Biochemist: The target is a Fusarium sambucinum species complex protein listed as "Chromosome 4, complete genome".

Target sequence: MYTAPGILTLTGSNRMTLTFIIDDVHFTLTGNINPAMPPFKANQVILTYNNVHELSSTVSFEGQIGPNNFKLNLENGVTAEGYLDFPISPASRISGSGTWSQN

Starting nanobody: EVQLVESGGGVVQPGGSLRLSCAASGFPDSDYNFYWYRQAAGIERELIASINPGGKPFYVDSVKGRFTISRDNSENTMYLQMNSLRAEDTGLYYCAALVIDTSEPRFKIYWGQGTLVTVSS

Predicted starting complex, target first:
Amino acid sequence: MYTAPGILTLTGSNRMTLTFIIDDVHFTLTGNINPAMPPFKANQVILTYNNVHELSSTVSFEGQIGPNNFKLNLENGVTAEGYLDFPISPASRISGSGTWSQN
Amino acid sequence: EVQLVESGGGVVQPGGSLRLSCAASGFPDSDYNFYWYRQAAGIERELIASINPGGKPFYVDSVKGRFTISRDNSENTMYLQMNSLRAEDTGLYYCAALVIDTSEPRFKIYWGQGTLVTVSS
Repeated sequence: MYTAPGILTLTGSNRMTLTFIIDDVHFTLTGNINPAMPPFKANQVILTYNNVHELSSTVSFEGQIGPNNFKLNLENGVTAEGYLDFPISPASRISGSGTWSQN
Repeated sequence: EVQLVESGGGVVQPGGSLRLSCAASGFPDSDYNFYWYRQAAGIERELIASINPGGKPFYVDSVKGRFTISRDNSENTMYLQMNSLRAEDTGLYYCAALVIDTSEPRFKIYWGQGTLVTVSS
């Protein structure tokens, strides 16, 4: 089991971007959530994974956002969790899908 | 100019305690997350704990309840209190600081040199 630091942003009402750094490579998951939420950020996010190959392709996810933290569970067992920069009320259960890329 | 210097490593028996320090210098402001990583022989470096500027900690499950991360912003120093140490905690412990450019999703990460922790019976 490995971990990586990163950030999460939600822009507009449903576009989610998570970016992590592993050995100086940025791994970014870009996707959309449902239902829509107000924009938010988390600057202290920890990704948990078992193999770097899990950080590829298109994956679905589910999780909970708010009031003070969030957790996402990807379908392949990868998780991302952290503290929200500002609290969000009400908390929301969300789902979605995204595509990994490397930079 | 930016430097992170760890100290406090050593040899300790299982069940013992150590306190690591990470002194940071050369940072232009205080808006950085700090991290402790460890690396056992033959294994990739793993993140074990982090703390934001406001003092909110995060721990991986393997150290939760045994390790406590803290920071003193006035001294630009981060600490890791390690209790109930196990042989599996043996490794080289690094501090790191991650600078987030809010105008684009790019990171710059700064590393210390590491301090060795050996837990042996």

All structures and outcomes here are computed, not measured.

The first trial makes binder mutations Ser50→Ile, Leu98→Tyr, Pro105→Gln and Phe107→Leu. Ser50 hydrogen-bonds to target Gln44, Leu98 touches target Pro5, and Phe107 covers a patch around target Ile21. What's the verdict?

Structural biologist: Unfavourable, with weaker predicted binding. No reliable pose emerges, perhaps partly because isoleucine cannot replace serine's side-chain hydrogen bond.

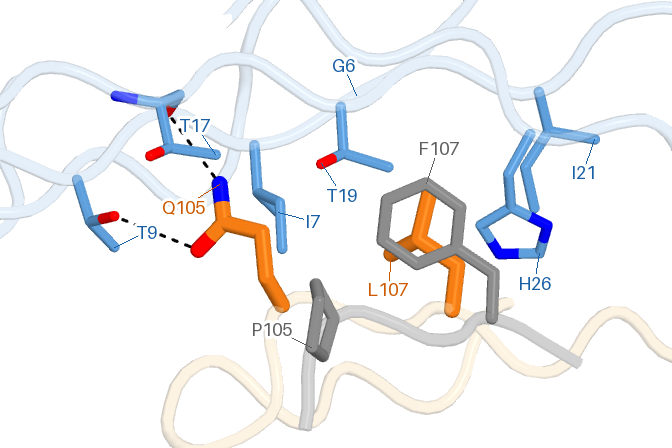
Phe107→Leu and Pro105→Gln near target Ile7, Thr19 and Ile21, with old side chains gray, new ones orange and target residues blue. Each close-up shows one of several predicted models, with close polar atoms joined by dashes; the text follows the consensus of the predictions, so the two can differ.

Biochemist: Back on the starting design, Phe58 touches target Ile46, Leu98 meets target Pro5, and Pro105 grazes target Thr19. Is Phe58→Leu with Leu98→Met and Pro105→Asp an upgrade?

Structural biologist: Yes, a predicted upgrade, making this the incumbent, the design we build on. Leu58 nestles against target Gln44, Ile46 and Tyr83, while Met98 and Asp105 make only glancing contacts. Leucine may fit better, though its effect isn't isolated.

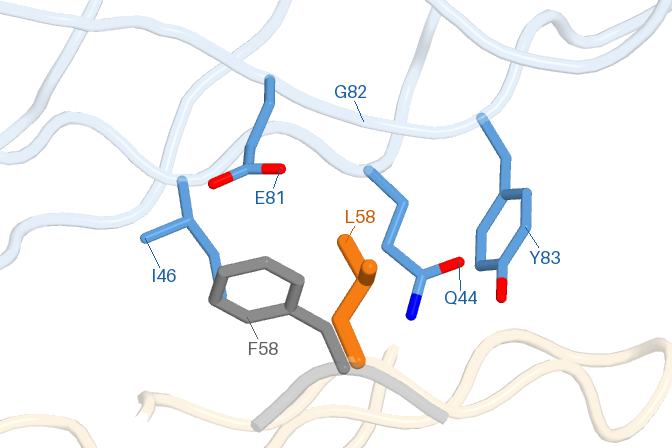
Phe58→Leu beside target Gln44, Ile46 and Tyr83.

Biochemist: Binder Asn33 hydrogen-bonds to target Asn43, Lys56 lies against target Tyr83, and Ile100 touches target Ile7 and Asn43. Do Asn33→Gln, Lys56→Arg and Ile100→Trp improve or worsen binding?

Structural biologist: They worsen it, by prediction. Arg56 adds a hydrogen bond to target Gln44, but Trp100 finds no steady partner, and binder Asn52 and Pro57 lose their hydrogen bonds. Those losses may outweigh the gains.

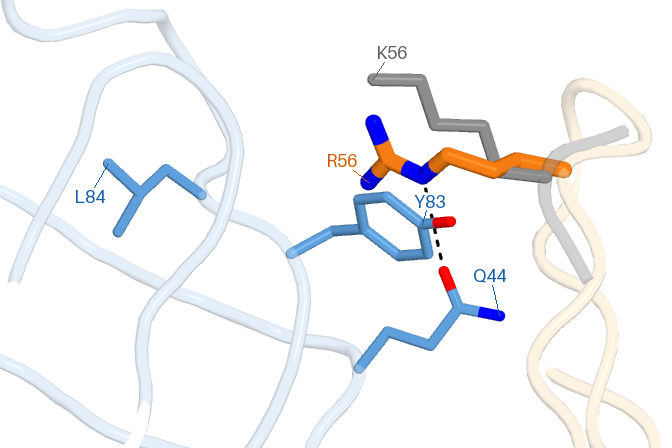
Lys56→Arg beside target Gln44, Tyr83 and Leu84.

Biochemist: Binder Asn52 and Pro57 hydrogen-bond to target Gln44 and Tyr83 respectively, and Arg106 rests on target His26. Do Asn52→Thr, Pro57→Thr and Arg106→Asn represent an improvement?

Structural biologist: No, a predicted regression. Both hydrogen bonds disappear and the shorter Asn106 only brushes target His26, which probably loosens both loops.

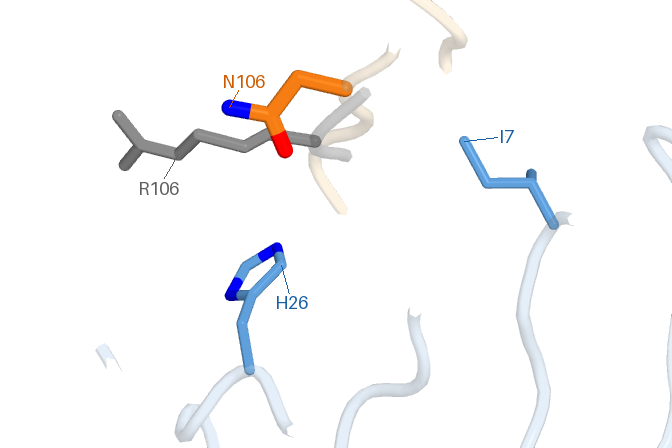
Arg106→Asn near target Ile7 and His26.

Biochemist: Asn33→Ser, Arg106→Met and Ile109→Pro replace residues contacting target Asn43, His26 and Ile21, respectively. True or false: variant and incumbent bind about equally?

Structural biologist: False; the variant is predicted to bind far worse, with no dependable pose. Proline may distort the backbone at 109 and spoil its hydrophobic contact.

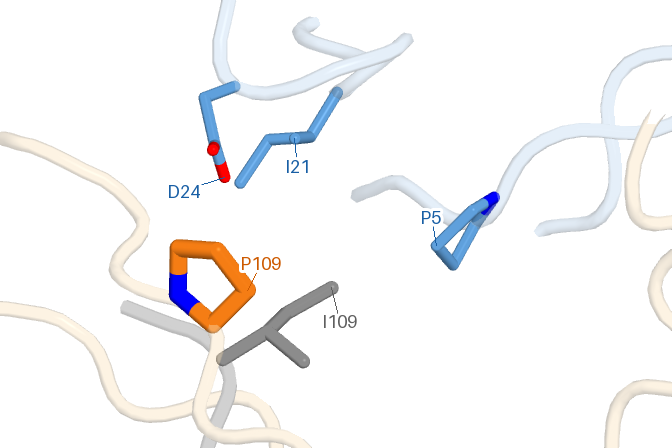
Ile109→Pro near target Pro5, Ile21 and Asp24.

Biochemist: What's the verdict on Ile51→Tyr, Ile100→Arg and Asp105→Glu? Ile100 sits against target Ile7 and Asn43; the others hardly reach the target.

Structural biologist: Unfavourable, with much weaker computed binding and no trustworthy placement. Arginine's charge may suit target Ile7 poorly, or Tyr51 may crowd the nanobody's own fold.

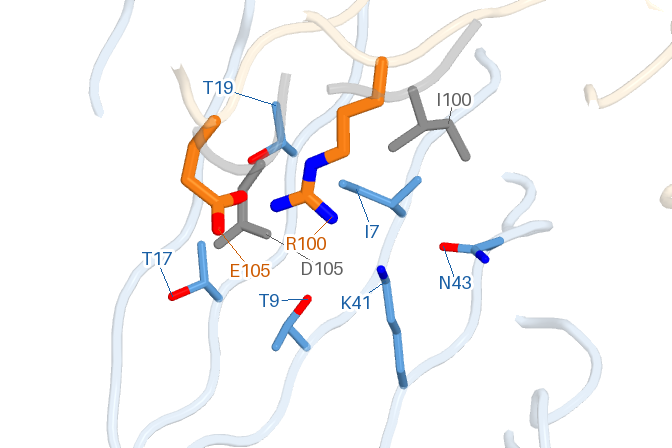
Asp105→Glu and Ile100→Arg near target Ile7, Lys41 and Asn43.

Biochemist: Binder Ser50 bonds to target Gln44, Thr102 skims target Lys41, and Arg106 and Phe107 engage target His26. Are Ser50→Ala, Thr102→Val, Arg106→Tyr and Phe107→Gly an upgrade?

Structural biologist: No, a steep predicted downgrade, leaving the pose uncertain. Alanine lacks serine's hydroxyl and glycine has no side chain to bury, so two anchors plausibly fail together.

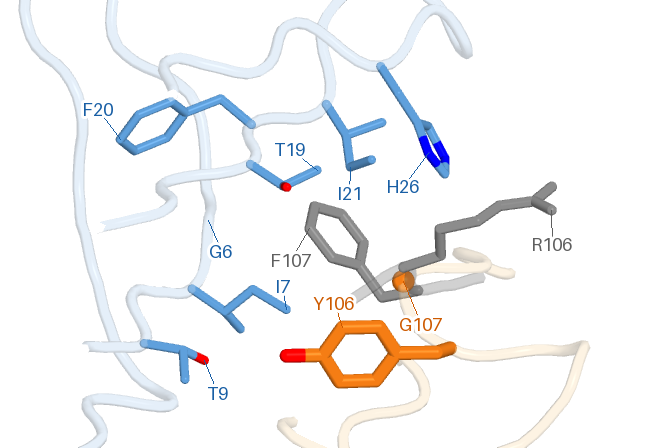
Phe107→Gly and Arg106→Tyr near target Thr19, Ile21 and His26.

Biochemist: Do Pro53→Thr, Lys56→Arg, Leu58→Asp and Thr102→Val improve or worsen binding? Lys56 and Leu58 share target Gln44 and Tyr83, and Leu58 also covers target Ile46.

Structural biologist: They worsen it greatly in the prediction, and no convincing complex forms. Burying aspartate's charge against target Ile46 is a likely cost.

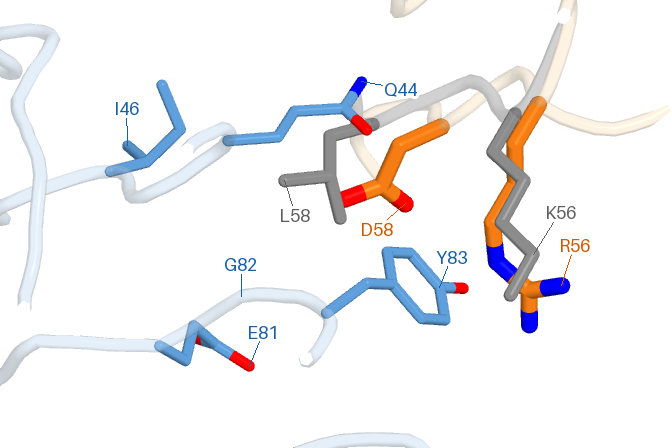
Leu58→Asp and Lys56→Arg near target Gln44, Ile46 and Tyr83.

Biochemist: Pro57→Tyr, Ile100→Thr and Ile109→Trp change residues contacting target Tyr83, Ile7 and Ile21, respectively. Is that an improvement?

Structural biologist: No, a large computed regression, without a reliable pose. Tryptophan may be too bulky at 109, while threonine offers less hydrophobic surface at 100.

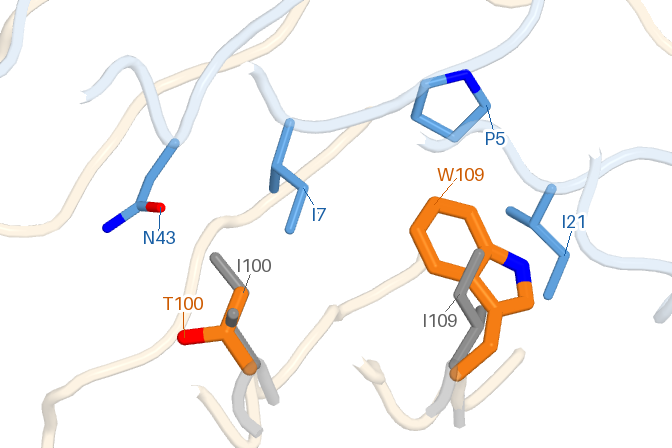
Ile109→Trp and Ile100→Thr near target Pro5, Ile7 and Ile21.

Biochemist: Take Ser50→Gly, Leu58→Lys and Asp105→Gly, where Ser50 bonds to target Gln44 and Leu58 covers target Ile46. Claim: binding stays about equal. True or false?

Structural biologist: False; expected binding is far weaker, and the pose is unresolved. Losing the hydroxyl and putting charge on a hydrophobic patch could both hurt.

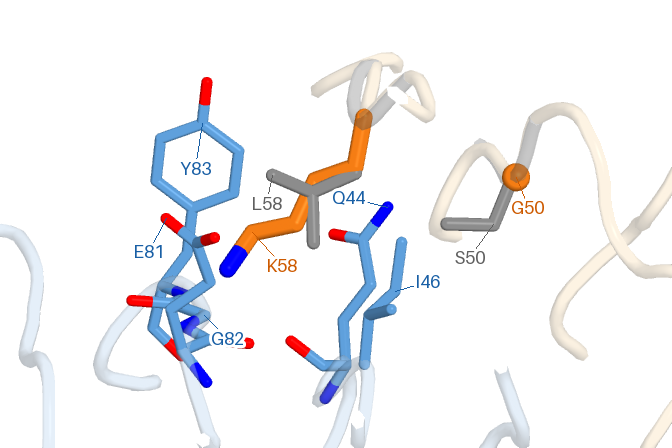
Leu58→Lys and Ser50→Gly, overlaid on the incumbent's pose, near target Gln44, Ile46 and Tyr83.

Biochemist: What's the verdict on Asn33→Gln, Asn52→Gly, Lys56→Arg and Phe107→Pro? The first three hydrogen-bond to target Asn43 or Gln44; Phe107 covers target Gly6, Thr19, Phe20 and Ile21.

Structural biologist: Favourable: predicted binding improves, and this becomes the incumbent. Pro107 keeps the backbone bond to target His26 and contacts target Ile7, Thr19 and Ile21, while Arg56 gains a bond to target Leu84's backbone. That bond and a stiffer loop may outweigh the hydrogen bonds lost at 33 and 52.

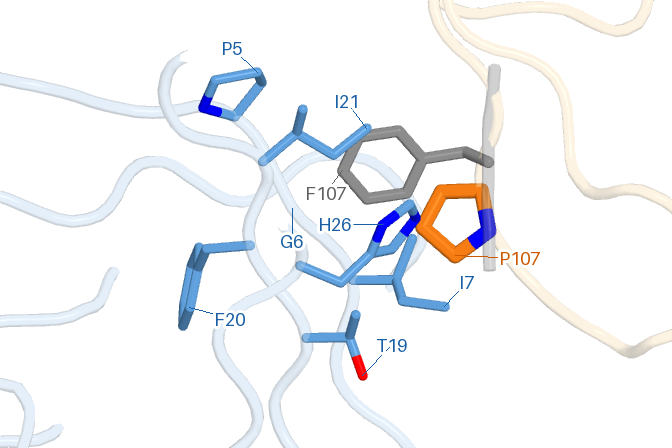
Phe107→Pro beside target Ile7, Thr19, Ile21 and His26.

Biochemist: Binder Gln33, Ser50 and Arg56 all engage target Gln44, and Tyr35 rests on target Pro5. Are Gln33→Ser, Tyr35→Arg, Ser50→Met and Arg56→Val an upgrade?

Structural biologist: No, a severe modelled downgrade with no credible pose. Removing the ring at 35 and the hydrogen-bonding side chains at 50 and 56 probably strips away too much.

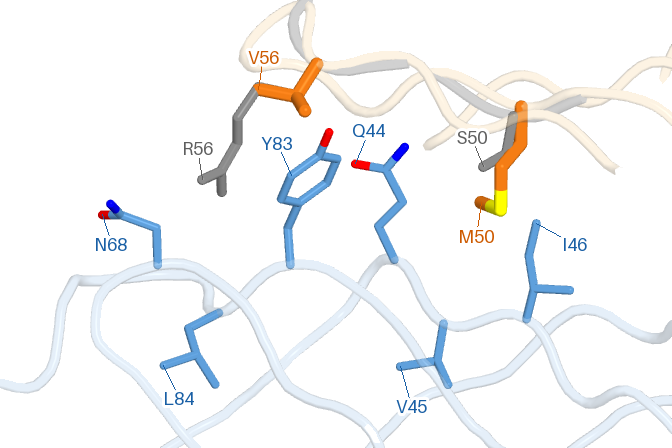
Arg56→Val and Ser50→Met, overlaid on the incumbent's pose, near target Gln44, Tyr83 and Leu84.

Biochemist: Do Ile51→Asn, Leu58→Tyr and Lys108→Tyr help or harm binding? Leu58 contacts target Gln44, Ile46 and Tyr83; the others merely graze the surface.

Structural biologist: They harm predicted binding badly. Tyr58 keeps only target Ile46, binder Leu47 loses target Ala4 and Pro5, and Arg56 loses its bond to target Leu84. The larger ring may shift this whole face.

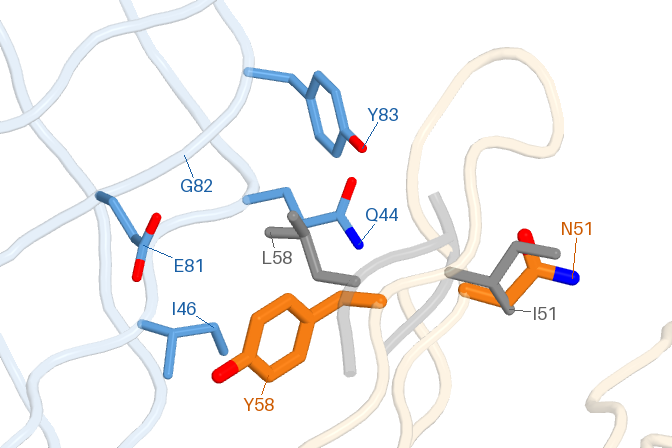
Leu58→Tyr and Ile51→Asn near target Gln44, Ile46 and Tyr83.

Biochemist: Binder Gln33 and Ile100 touch target Asn43, Ile100 also meets target Ile7, and Pro57 bonds to target Tyr83. Do Gln33→Leu, Pro57→Asp and Ile100→Gln represent an improvement?

Structural biologist: No, a predicted regression. Positions 33 and 57 keep their contacts, but Gln100 trades packing for a hydrogen bond to target Lys41, and binder Met98 leaves target Ile21. Hydrophobic contact seems worth more here.

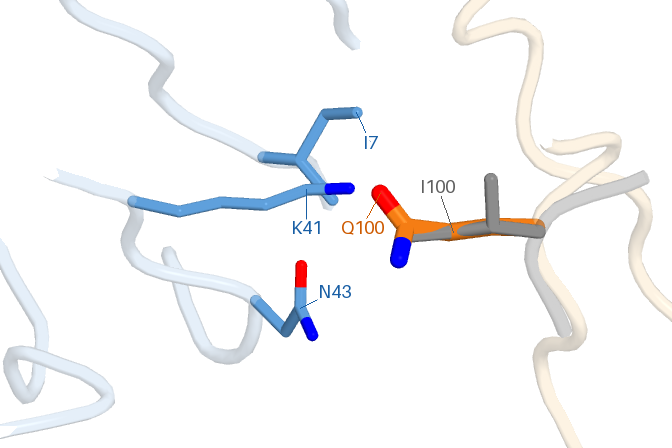
Ile100→Gln near target Ile7, Lys41 and Asn43.

Biochemist: Met98→Tyr, Arg106→Leu and Pro107→Lys alter residues gathered around target Ile21 and His26. True or false: this variant roughly matches the incumbent?

Structural biologist: False; computed binding is far worse, with no clear placement. A bulky tyrosine and a flexible, charged lysine probably fit this largely nonpolar patch poorly.

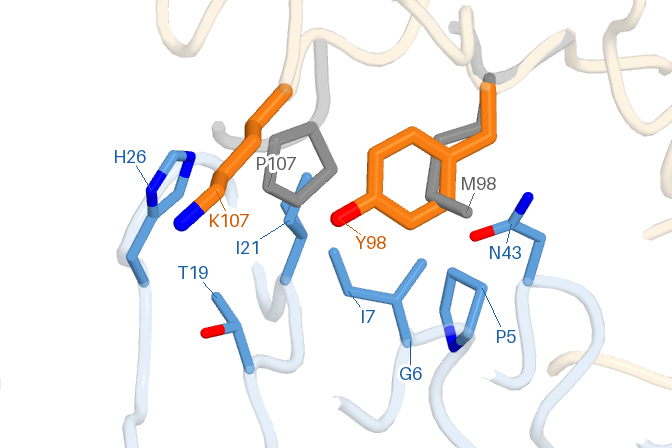
Pro107→Lys and Met98→Tyr near target Gly6, Ile21 and His26.

Biochemist: What's the verdict on Gln33→Leu, Gly52→Asn, Ile100→Trp and Asp101→Ser? Gln33 and Ile100 share target Asn43, Gly52 skims target Gln44, and Asp101 has no steady partner.

Structural biologist: Unfavourable, with weaker modelled binding. Trp100 touches target Ile7, but Asn52 regains no hydrogen bond. Binder Pro57 loses its bond to target Tyr83, and binder Asp105 its salt bridge to target Lys41, which may contribute.

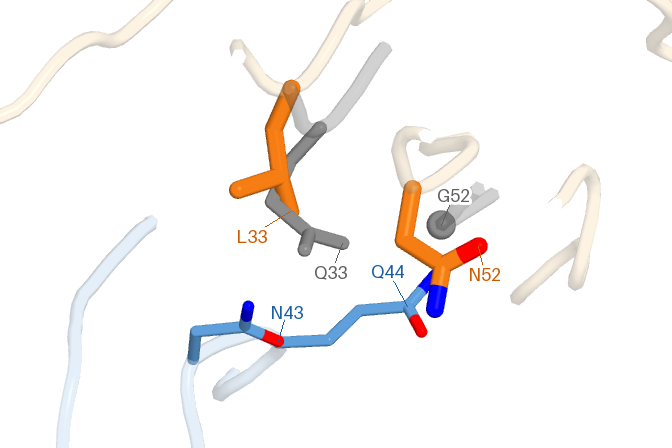
Gln33→Leu and Gly52→Asn beside target Asn43 and Gln44.

Biochemist: Are Tyr32→Phe, Ile100→Trp and Ile109→Leu an upgrade? Tyr32 has no lasting contact, Ile100 meets target Ile7 and Asn43, and Ile109 touches target Ile21.

Structural biologist: Yes, a predicted upgrade and the new incumbent, although the Asp105 salt bridge goes again. Trp100 lies on target Ile7, Leu109 spans target Pro5 and Ile21, and Gly52's backbone bonds to target Gln44. Trp100 also appears in two losing variants, so its value likely depends on its neighbours.

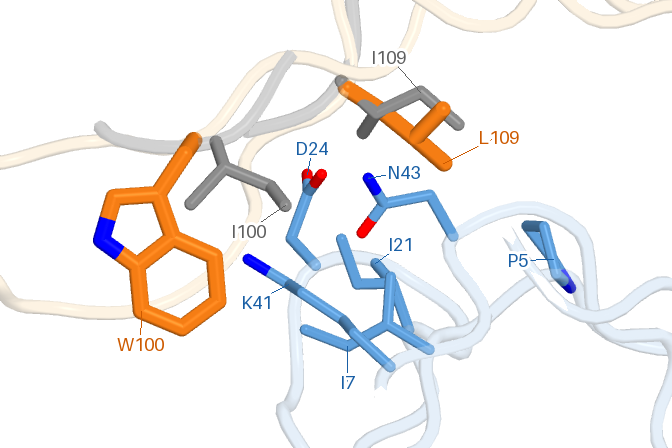
Ile109→Leu and Ile100→Trp near target Pro5, Ile7 and Ile21.

Biochemist: Do Phe34→Met, Gly54→Asp and Pro57→Ala improve or worsen binding? Only Pro57 has a steady contact, its backbone bond to target Tyr83.

Structural biologist: They improve predicted binding, and all are kept. Ala57 retains that bond, Asp54 just brushes target Gln44, and Met34 makes no steady contact, so the contacts don't explain the gain.

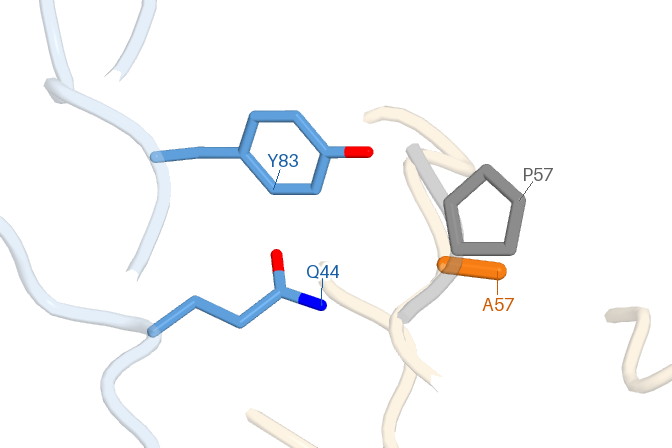
Pro57→Ala near target Gln44 and Tyr83.

Biochemist: Which design comes out best overall?

Structural biologist: This last one, predicted to bind far better than the start, with a confidently modelled interface.

Final sequence: EVQLVESGGGVVQPGGSLRLSCAASGFPDSDFQMYWYRQAAGIERELIASIGPDGRALYVDSVKGRFTISRDNSENTMYLQMNSLRAEDTGLYYCAAMVWDTSEDRPKLYWGQGTLVTVSS

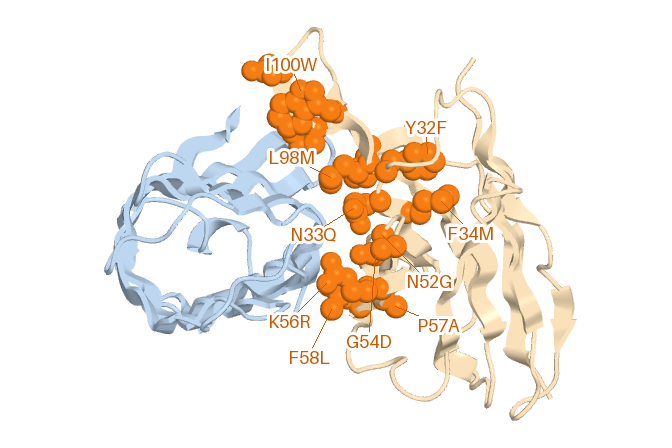
The final complex, with the target pale blue, the binder pale orange and the changed side chains as orange spheres.

Biochemist: So what does this target want from a binder?

Structural biologist: The predictions favour covering two patches. Around target Gln44, Ile46 and Tyr83, they favour the binder's small hydroxyl-bearing Ser50, long hydrogen-bonding Arg56 and aliphatic Leu58, supported by Gln33 and a backbone bond from 57. Across target Pro5, Ile7 and Ile21, they favour hydrophobic packing from binder Tyr35, Leu47, Met98, Trp100, Pro107 and Leu109, with Arg106 against target His26.

They disfavour losing the hydroxyl at binder position 50, charges or aromatic rings at 58, tyrosine at 98, polar residues at 100, glycine or lysine at 107, and proline or tryptophan at 109. Every trial combines mutations, so each preference remains an inference.